# Editing a minibinder against a tail tube protein

The target is the tail tube protein from Enterobacterales.

Target sequence: MASPYQYTGIAYIHLNGKELPTKDGATLTPGGFSRDPVIGARVYGWQQTPKEARLNCIIPQGPGVSLFTLKNAIDATISFECDTGEKFMLANAWCDGNTSLTSKGEISAEFIAVECKEI

Starting binder sequence: SNIIPELYIEEFNGNTIYEVNFWYKDENGENYLLASLGLIRFKDSDKFLMEEETVEDVEEILSKEEMKEFKELMKKYKELFEKLKELFEKLRQ

In silico complex, binder last:
């Protein structure tokens, strides 16, 4: 696994120019590459597989923010600030459809990006 | 302390979202979201998508009798959205 770290912090999400409020506890897995053994009759070495970035966050449902907008979101611009001060950018992220809804009207959503860059 | 549907029509990226949220008000006046049901009309393809999401702990919020009422109400609005979709498809002919 080339993405061994999870980061916690605050996500700043724009969907088509609209910033979404997010709650504390957003979690970023920045992706990169994984290195997996190549195994057959013996261990032959390793291969490198690209890994996507993933962001898990909680967004309160409100005026102009629909669960279904998020479930069908493409082309999200996300910046993420870690509790420790590191900052990351995800461009052209999309929701993978893994959403859930709480009785408090909060949407738990997962976004995927091909690339996550520290800024 | 009844289950109350709350309807919205919203636009996003030119798509139209018909949405109903089902709320429950308990005896203390606290509001709990039970579910959201949506019908999305996509502008570019003029296709429709019906989606729903029910909160994970709805059975912890509602009594058995209230759960039955909730499911019947959900079914009513799903049928309404299907009829709305059929109407839009007919109007395009």

All structures and effects on binding here are computed, and none has been tested experimentally.

## 1. Phe42 and Glu51

With tyrosine in place of Phe42 and aspartate in place of Glu51, the binder's predicted engagement with the target intensifies. Glu51, on the fourth strand, lies against target Phe68 and Lys71, forms a salt bridge with that lysine and hydrogen-bonds to target Asn72. Aspartate, one methylene shorter, keeps only the Phe68 contact and the salt bridge, perhaps holding the charge pair with less flexibility to lose. Position 42, on the third strand, grazes Asn72 with either ring. This variant cannot apportion the credit, and both edits go forward.

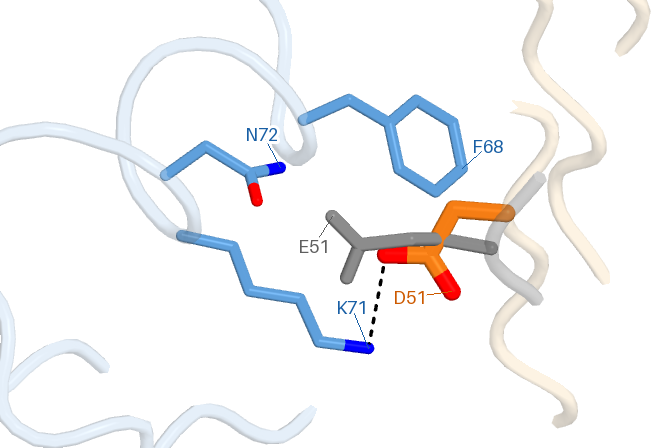
Aspartate (orange) in place of binder Glu51 (gray), with target Phe68, Lys71 and Asn72 in blue. Each close-up shows one of several predicted models, with close polar atoms joined by dashes; a bond that most other predictions lack is treated as absent in the text.

## 2. Glu52 and Glu53

With asparagine in place of Glu52 and phenylalanine in place of Glu53, the modelled complex shows impaired binding. On the fourth strand, Glu53 rests against target Leu67 and Leu101 while pairing with target Lys71. Phenylalanine keeps the leucine contacts but cannot form the salt bridge. Since position 52 hardly reaches the target, that loss is the likelier cause. Neither edit is kept.

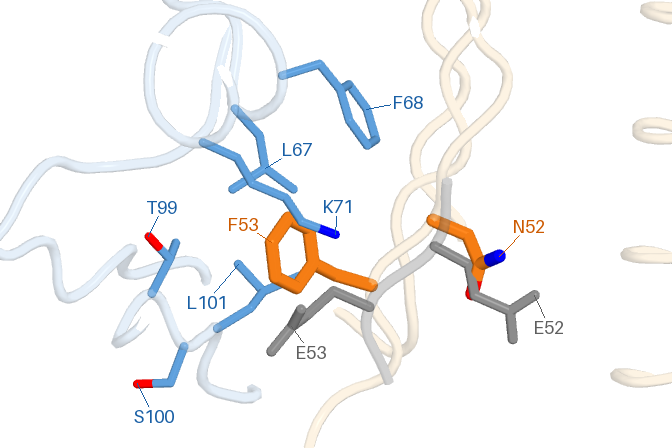
Phenylalanine and asparagine in place of binder Glu53 and Glu52, near target Leu67, Phe68, Lys71 and Leu101.

## 3. Glu10 and Ile17

Aspartate in place of Glu10, together with methionine in place of Ile17, appears to have little effect on predicted binding. Glu10, on the first strand, touches target Gly64 and hydrogen-bonds to its backbone. Aspartate instead makes a salt bridge with target Lys18 and a hydrogen bond to target Thr69, apparently an even trade. Position 17, on the second strand, makes only glancing contact either way. The running best stands.

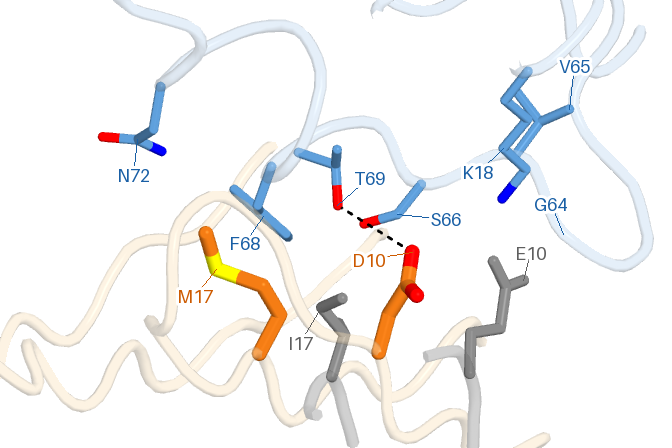
Aspartate and methionine in place of binder Glu10 and Ile17, near target Lys18, Gly64, Phe68 and Thr69.

## 4. Glu10 and Asp57

With arginine in place of Glu10 and leucine in place of Asp57, computed binding is essentially unaffected. Arginine exchanges the contacts with target Gly64 for hydrogen bonds to the nearby backbone of Gly62 and Pro63, and leans on Ser66. Binder loop position 57 loses its faint touch on target Ser103. Elsewhere, binder Tyr42 gains a hydrogen bond to target Asn72 while binder Ile40 leaves target Phe68. The charge reversal seems tolerated, but the edits are not retained.

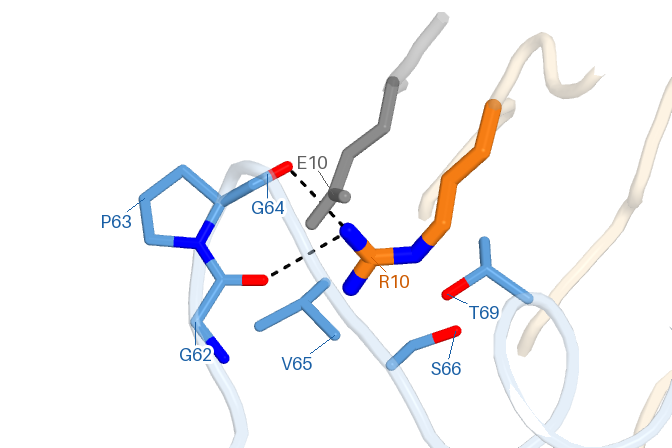
Arginine in place of binder Glu10, beside target Gly62, Pro63, Gly64 and Ser66.

## 5. Glu10 and Asp57 again

For the variant with leucine in place of Glu10 and asparagine in place of Asp57, predicted binding strength seems level with the running best. Leucine gives up the hydrogen bond to target Gly64 and settles against target Ser66. Asn57 makes no lasting contact, and binder Asp51 picks up a hydrogen bond to target Asn72. Position 10 has now accepted acidic, basic and nonpolar side chains, suggesting that little depends on its chemistry. Both edits are set aside.

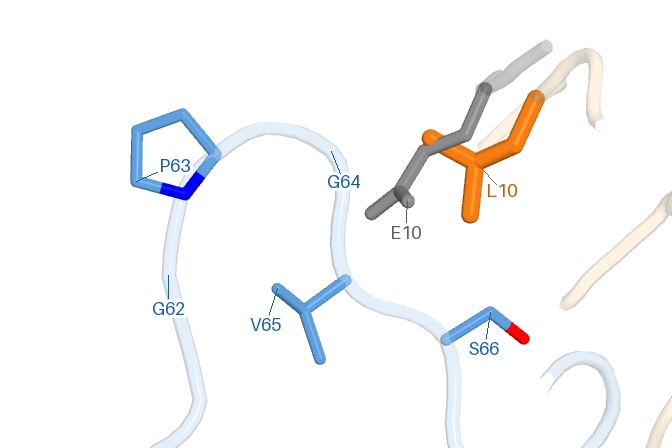
Leucine in place of binder Glu10, beside the target segment from Gly62 to Ser66.

## 6. Leu33 and Glu53

Lysine goes in place of Leu33 and proline in place of Glu53: predicted binding deteriorates sharply. Leu33, on the third strand, contacts target Leu101, Ser103 and Gly105, and its backbone hydrogen-bonds to that of Ser103. Glu53 contacts the same Leu101, along with target Leu67 and Lys71. The variant cannot be placed reliably on the target, so there are no new contacts to read. Proline removes the charge and tends to disrupt strands, though the lysine may also contribute. Both are dropped.

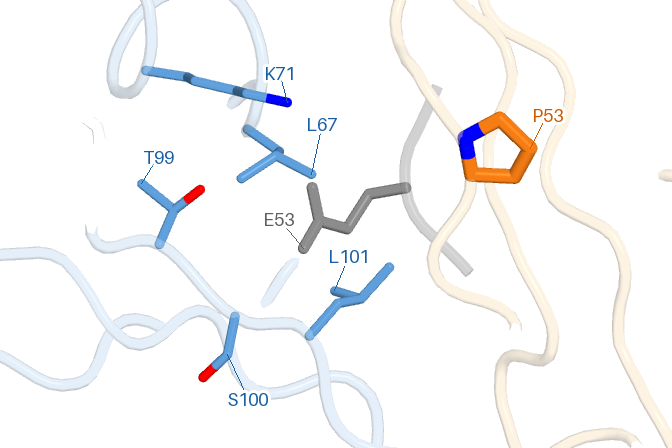
Proline in place of binder Glu53, overlaid on the earlier design's pose near target Leu67, Lys71 and Leu101.

## 7. Phe12 and Val55

With leucine in place of Phe12 and histidine in place of Val55, engagement is expected to fade drastically. In the running best, first-strand Phe12 lies against target Leu15, Lys18 and Thr69, and the loop residue Val55 nestles against target Leu101, Thr102 and Ser103. No dependable arrangement emerges for the variant. A larger, polar ring may fit poorly where valine sat, but the two edits cannot be separated here, and neither stays.

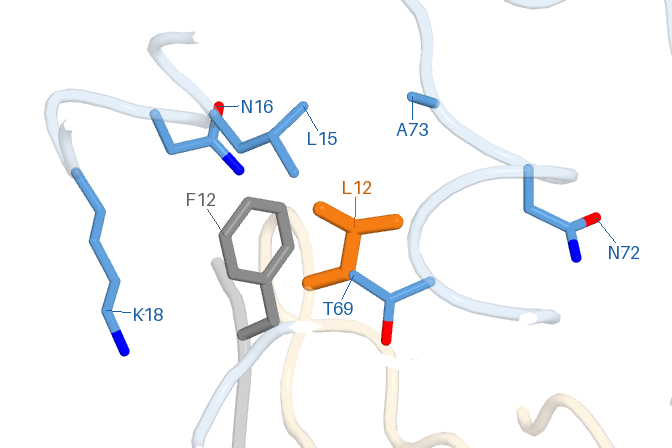
Leucine in place of binder Phe12, with target Leu15, Lys18, Thr69 and Ala73.

## 8. Leu37 and Tyr42

With arginine in place of Leu37 and tryptophan in place of Tyr42, the modelled complex shows roughly unchanged binding. Both sit on the third strand. Position 37 only brushes target Phe68, before and after. The broad indole reaches target Asn72 more fully than tyrosine does, but covering a polar side chain may bring little reward. The running best is unchanged.

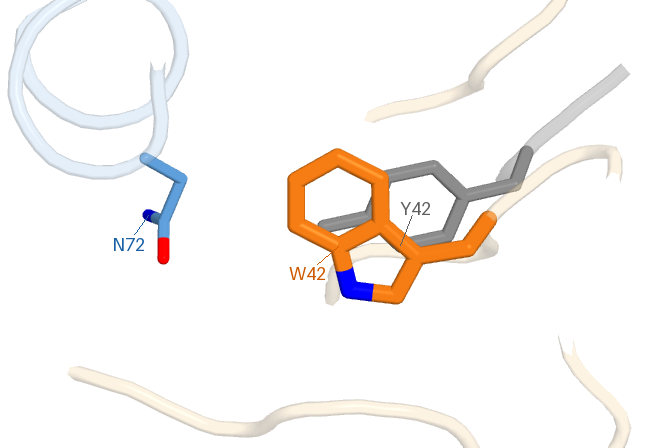
Tryptophan in place of binder Tyr42, next to target Asn72.

## 9. Tyr8 and Ile61

Glutamate in place of Tyr8, along with leucine in place of Ile61, appears to impair predicted binding. Tyr8 reaches from the first strand to hydrogen-bond with target Gln61, whereas glutamate finds no stable partner. Binder position 61 loses only a marginal contact with target Ser103, so the missing hydrogen bond is the more plausible explanation. The pair is discarded.

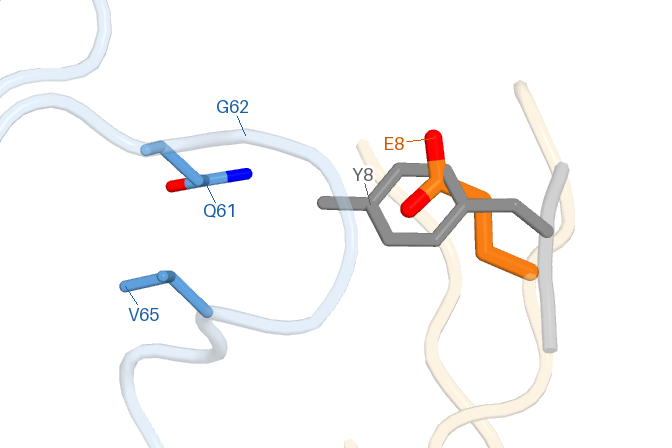
Glutamate in place of binder Tyr8, near target Gln61, Gly62 and Val65.

## 10. Glu11 and Ser36

With leucine in place of Glu11 and alanine in place of Ser36, computed binding is better. Position 36, on the third strand, sits against target Phe68 in both designs, and a methyl group may suit that aromatic ring better than a hydroxyl. Glu11 only skims target Lys18, and leucine has no persistent contact, so any effect there is probably indirect. Binder Asn13 and Glu19 also gain hydrogen bonds to the backbone of target Ile74 and Phe68, respectively, and binder Ile40 shifts from target Phe68 to Asn72. Both edits join the running best, their separate shares unknown.

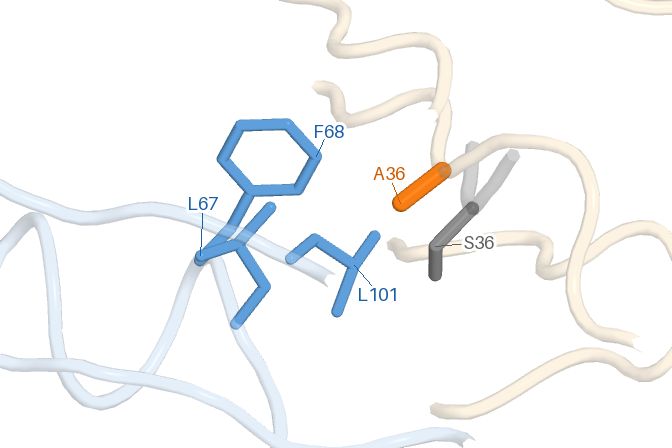
Alanine in place of binder Ser36, with target Leu67, Phe68 and Leu101.

## 11. Ala36

For the variant with tryptophan in place of Ala36, predicted binding strength is far lower than for the running best. The indole adds target Leu67 to the existing Phe68 contact, and binder Ile40 regains Phe68. Across the sheet, however, binder Glu10 stops resting on target Gly64, and binder Phe12 leaves target Leu15 and Ala73. Bulk here probably acts as a wedge that unseats the first strand. Alanine stays.

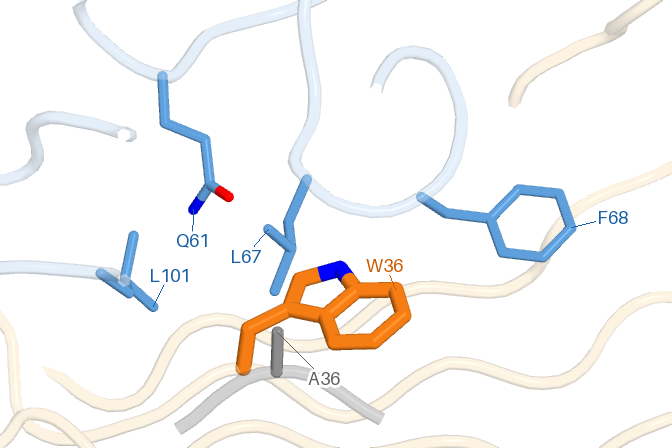
Tryptophan in place of binder Ala36, among target Gln61, Leu67, Phe68 and Leu101.

## 12. Glu52 and Glu53 again

Aspartate goes in place of Glu52 and leucine in place of Glu53: modelled binding deteriorates. Position 52 still only grazes target Phe68. Leucine spreads over target Leu67, Thr99, Ser100 and Leu101, but lacks the hydrogen bond that Glu53 now makes to the Leu101 backbone. Among other shifts, binder Phe12, Asn13 and Ile17 lose contacts with target Ala73, Ile74 and Phe68, respectively. As with phenylalanine, nonpolar contact seems a poor substitute for the carboxylate at 53, although both variants also alter position 52. Neither edit goes forward.

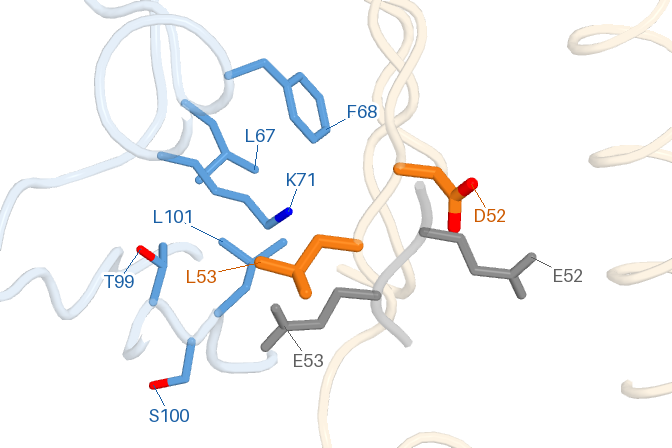
Leucine and aspartate in place of binder Glu53 and Glu52, near target Leu67, Phe68, Thr99, Ser100 and Leu101.

## 13. Asp51

With glutamate in place of Asp51, predicted engagement fades. This reversion isolates one of the first variant's edits and shows that aspartate is favored in its own right. Glutamate keeps the salt bridge to target Lys71 and the contact with target Phe68, and even adds packing against the lysine and a hydrogen bond to target Asn72. But binder Tyr8 leaves target Gly62, and binder Asn13 and Glu19 lose their bonds to the target backbone at Ile74 and Phe68. The longer side chain may gain locally at the expense of the overall fit. Aspartate remains.

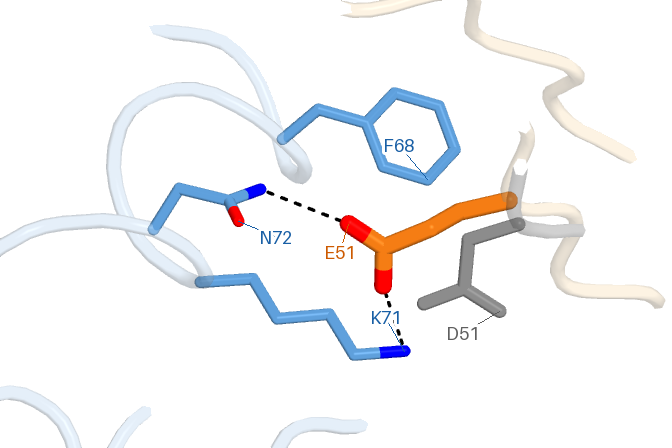
Glutamate in place of binder Asp51, with target Phe68, Lys71 and Asn72.

## 14. Asn15

With serine in place of Asn15, the computed complex shows impaired binding. This second-strand asparagine just reaches target Ile74, and serine has no consistent contact, a difference too small to explain the result alone. The effect may be indirect, since binder Asn13 and Glu19 again lose those two backbone bonds and binder Ile40 comes off target Asn72. Asparagine is retained.

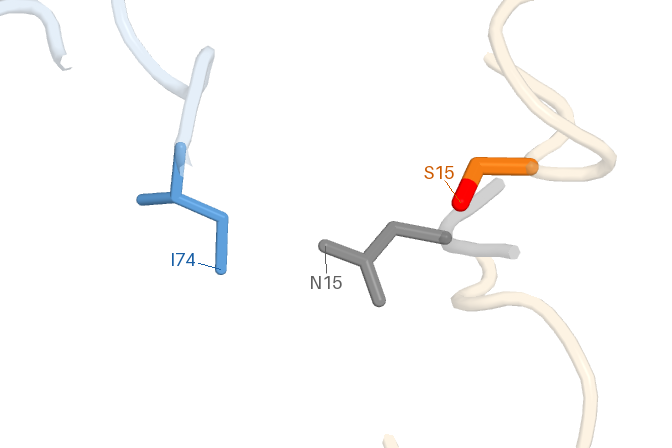
Serine in place of binder Asn15, near target Ile74.

## 15. Tyr8 and Phe12

Glutamine in place of Tyr8, with aspartate in place of Phe12, appears to leave predicted binding about the same. Tyr8 now rests on target Gly62 and Pro63, whereas glutamine hydrogen-bonds to target Gln61 and the backbone of Gly62 and Val65. Unlike the glutamate tried earlier, its amide can donate hydrogen bonds. Aspartate keeps Phe12's contact with target Thr69 but gives up Leu15 and Ala73. The three indirect losses seen in the previous variant recur, while binder Glu10 and Ile40 gain target Ser66 and Phe68. Gains and losses may cancel, and the running best stands.

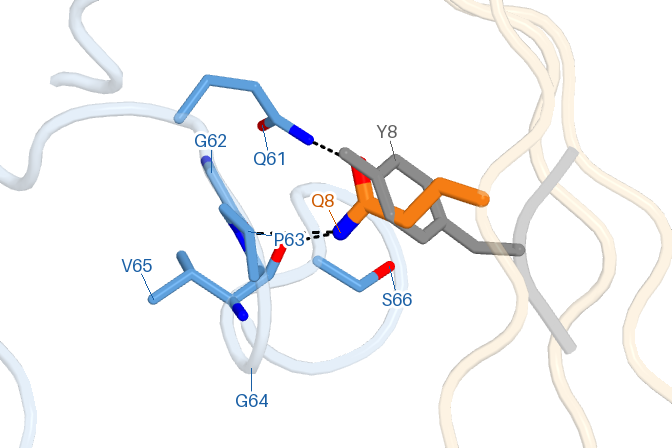
Glutamine in place of binder Tyr8, beside target Gln61, Gly62, Pro63 and Val65.

## 16. Ile40 and Val55

With lysine in place of Ile40 and tyrosine in place of Val55, modelled binding is much worse. Beforehand, third-strand Ile40 touches target Asn72 and Val55 fits against the target stretch from Leu101 to Ser103. Afterwards, the binder has no trustworthy placement. Both variants with a ring at position 55 behave this way, which suggests limited room, though each carries a second edit. Neither edit is kept.

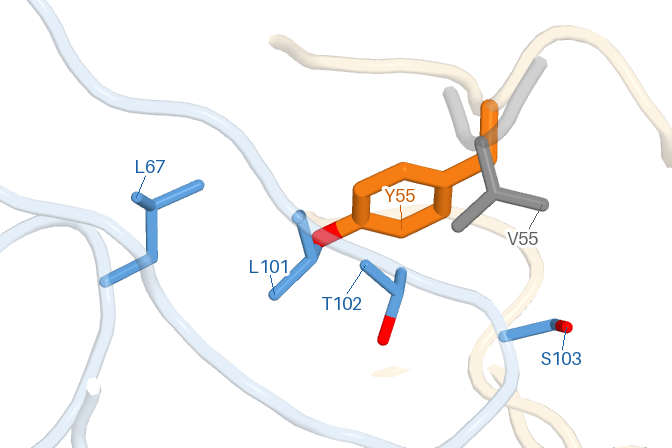
Tyrosine in place of binder Val55, overlaid on the earlier design's pose near target Leu101, Thr102 and Ser103.

## 17. Leu33

For the variant with asparagine in place of Leu33, predicted binding strength is higher than for the running best. Asparagine keeps the contacts with target Leu101 and Gly105 and the backbone hydrogen bond to target Ser103, though it no longer presses against that serine. Binder Tyr8 gains contact with target Gln61. A polar side chain may sit more comfortably beside this target loop, but the contacts do not fully explain the gain. The edit is kept.

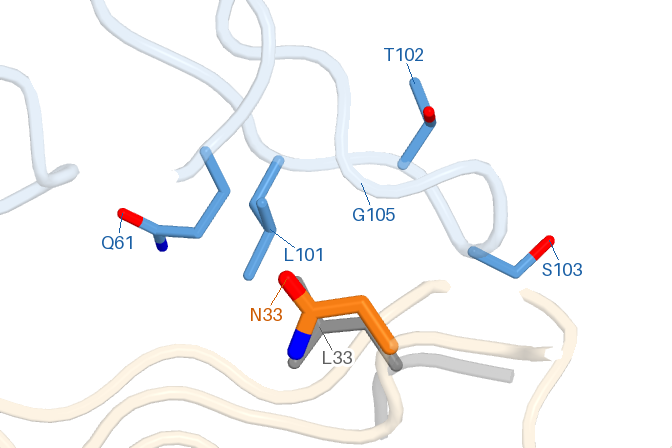
Asparagine in place of binder Leu33, with target Gln61, Leu101, Ser103 and Gly105.

## What the target wants from a binder

The overall best design carries Leu11, Asn33, Ala36, Tyr42 and Asp51, and is predicted to bind far better than the start, with a confidently modelled interface.

Final binder sequence: SNIIPELYIELFNGNTIYEVNFWYKDENGENYNLAALGLIRYKDSDKFLMDEETVEDVEEILSKEEMKEFKELMKKYKELFEKLKELFEKLRQ

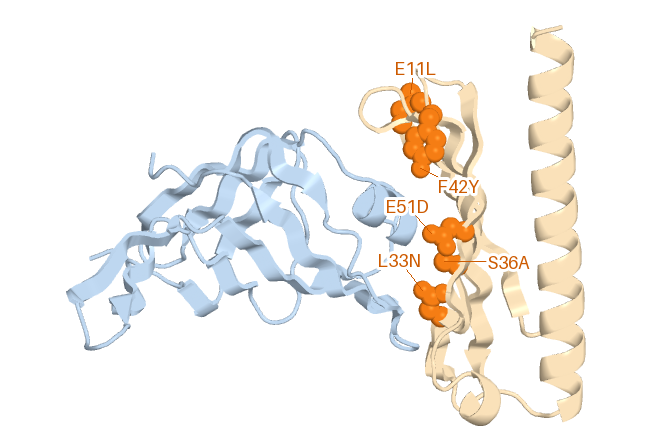
The final complex, with the target pale blue, the binder pale orange and side chains that differ from the start as orange spheres.

The predictions favor a sheet seated closely over the target helix bearing Leu67, Phe68 and Lys71. That means a small side chain such as alanine at binder position 36, and aspartate rather than glutamate at 51 to pair with the lysine. Along target Leu101 to Gly105, they favor asparagine at binder position 33, with its backbone bond to Ser103. Paired edits also point to glutamate at 53 and a compact valine at 55.

Around this center, the favored binder hydrogen-bonds through Glu19 and Asn21 to target Gln61, and through Asn13 to the target backbone at Ile74 and Asp75. Binder Asn15 is worth keeping despite its slight contact. Position 8 seems to suit tyrosine or glutamine, both hydrogen-bond donors, while position 10 is permissive.

The clearest thing to avoid is bulk at binder position 36, followed, less certainly, by rings at 55, proline or hydrophobic residues at 53, and glutamate at 8. In these predictions, extra contacts at one side chain are of little use when they cost the fit of the rest of the sheet.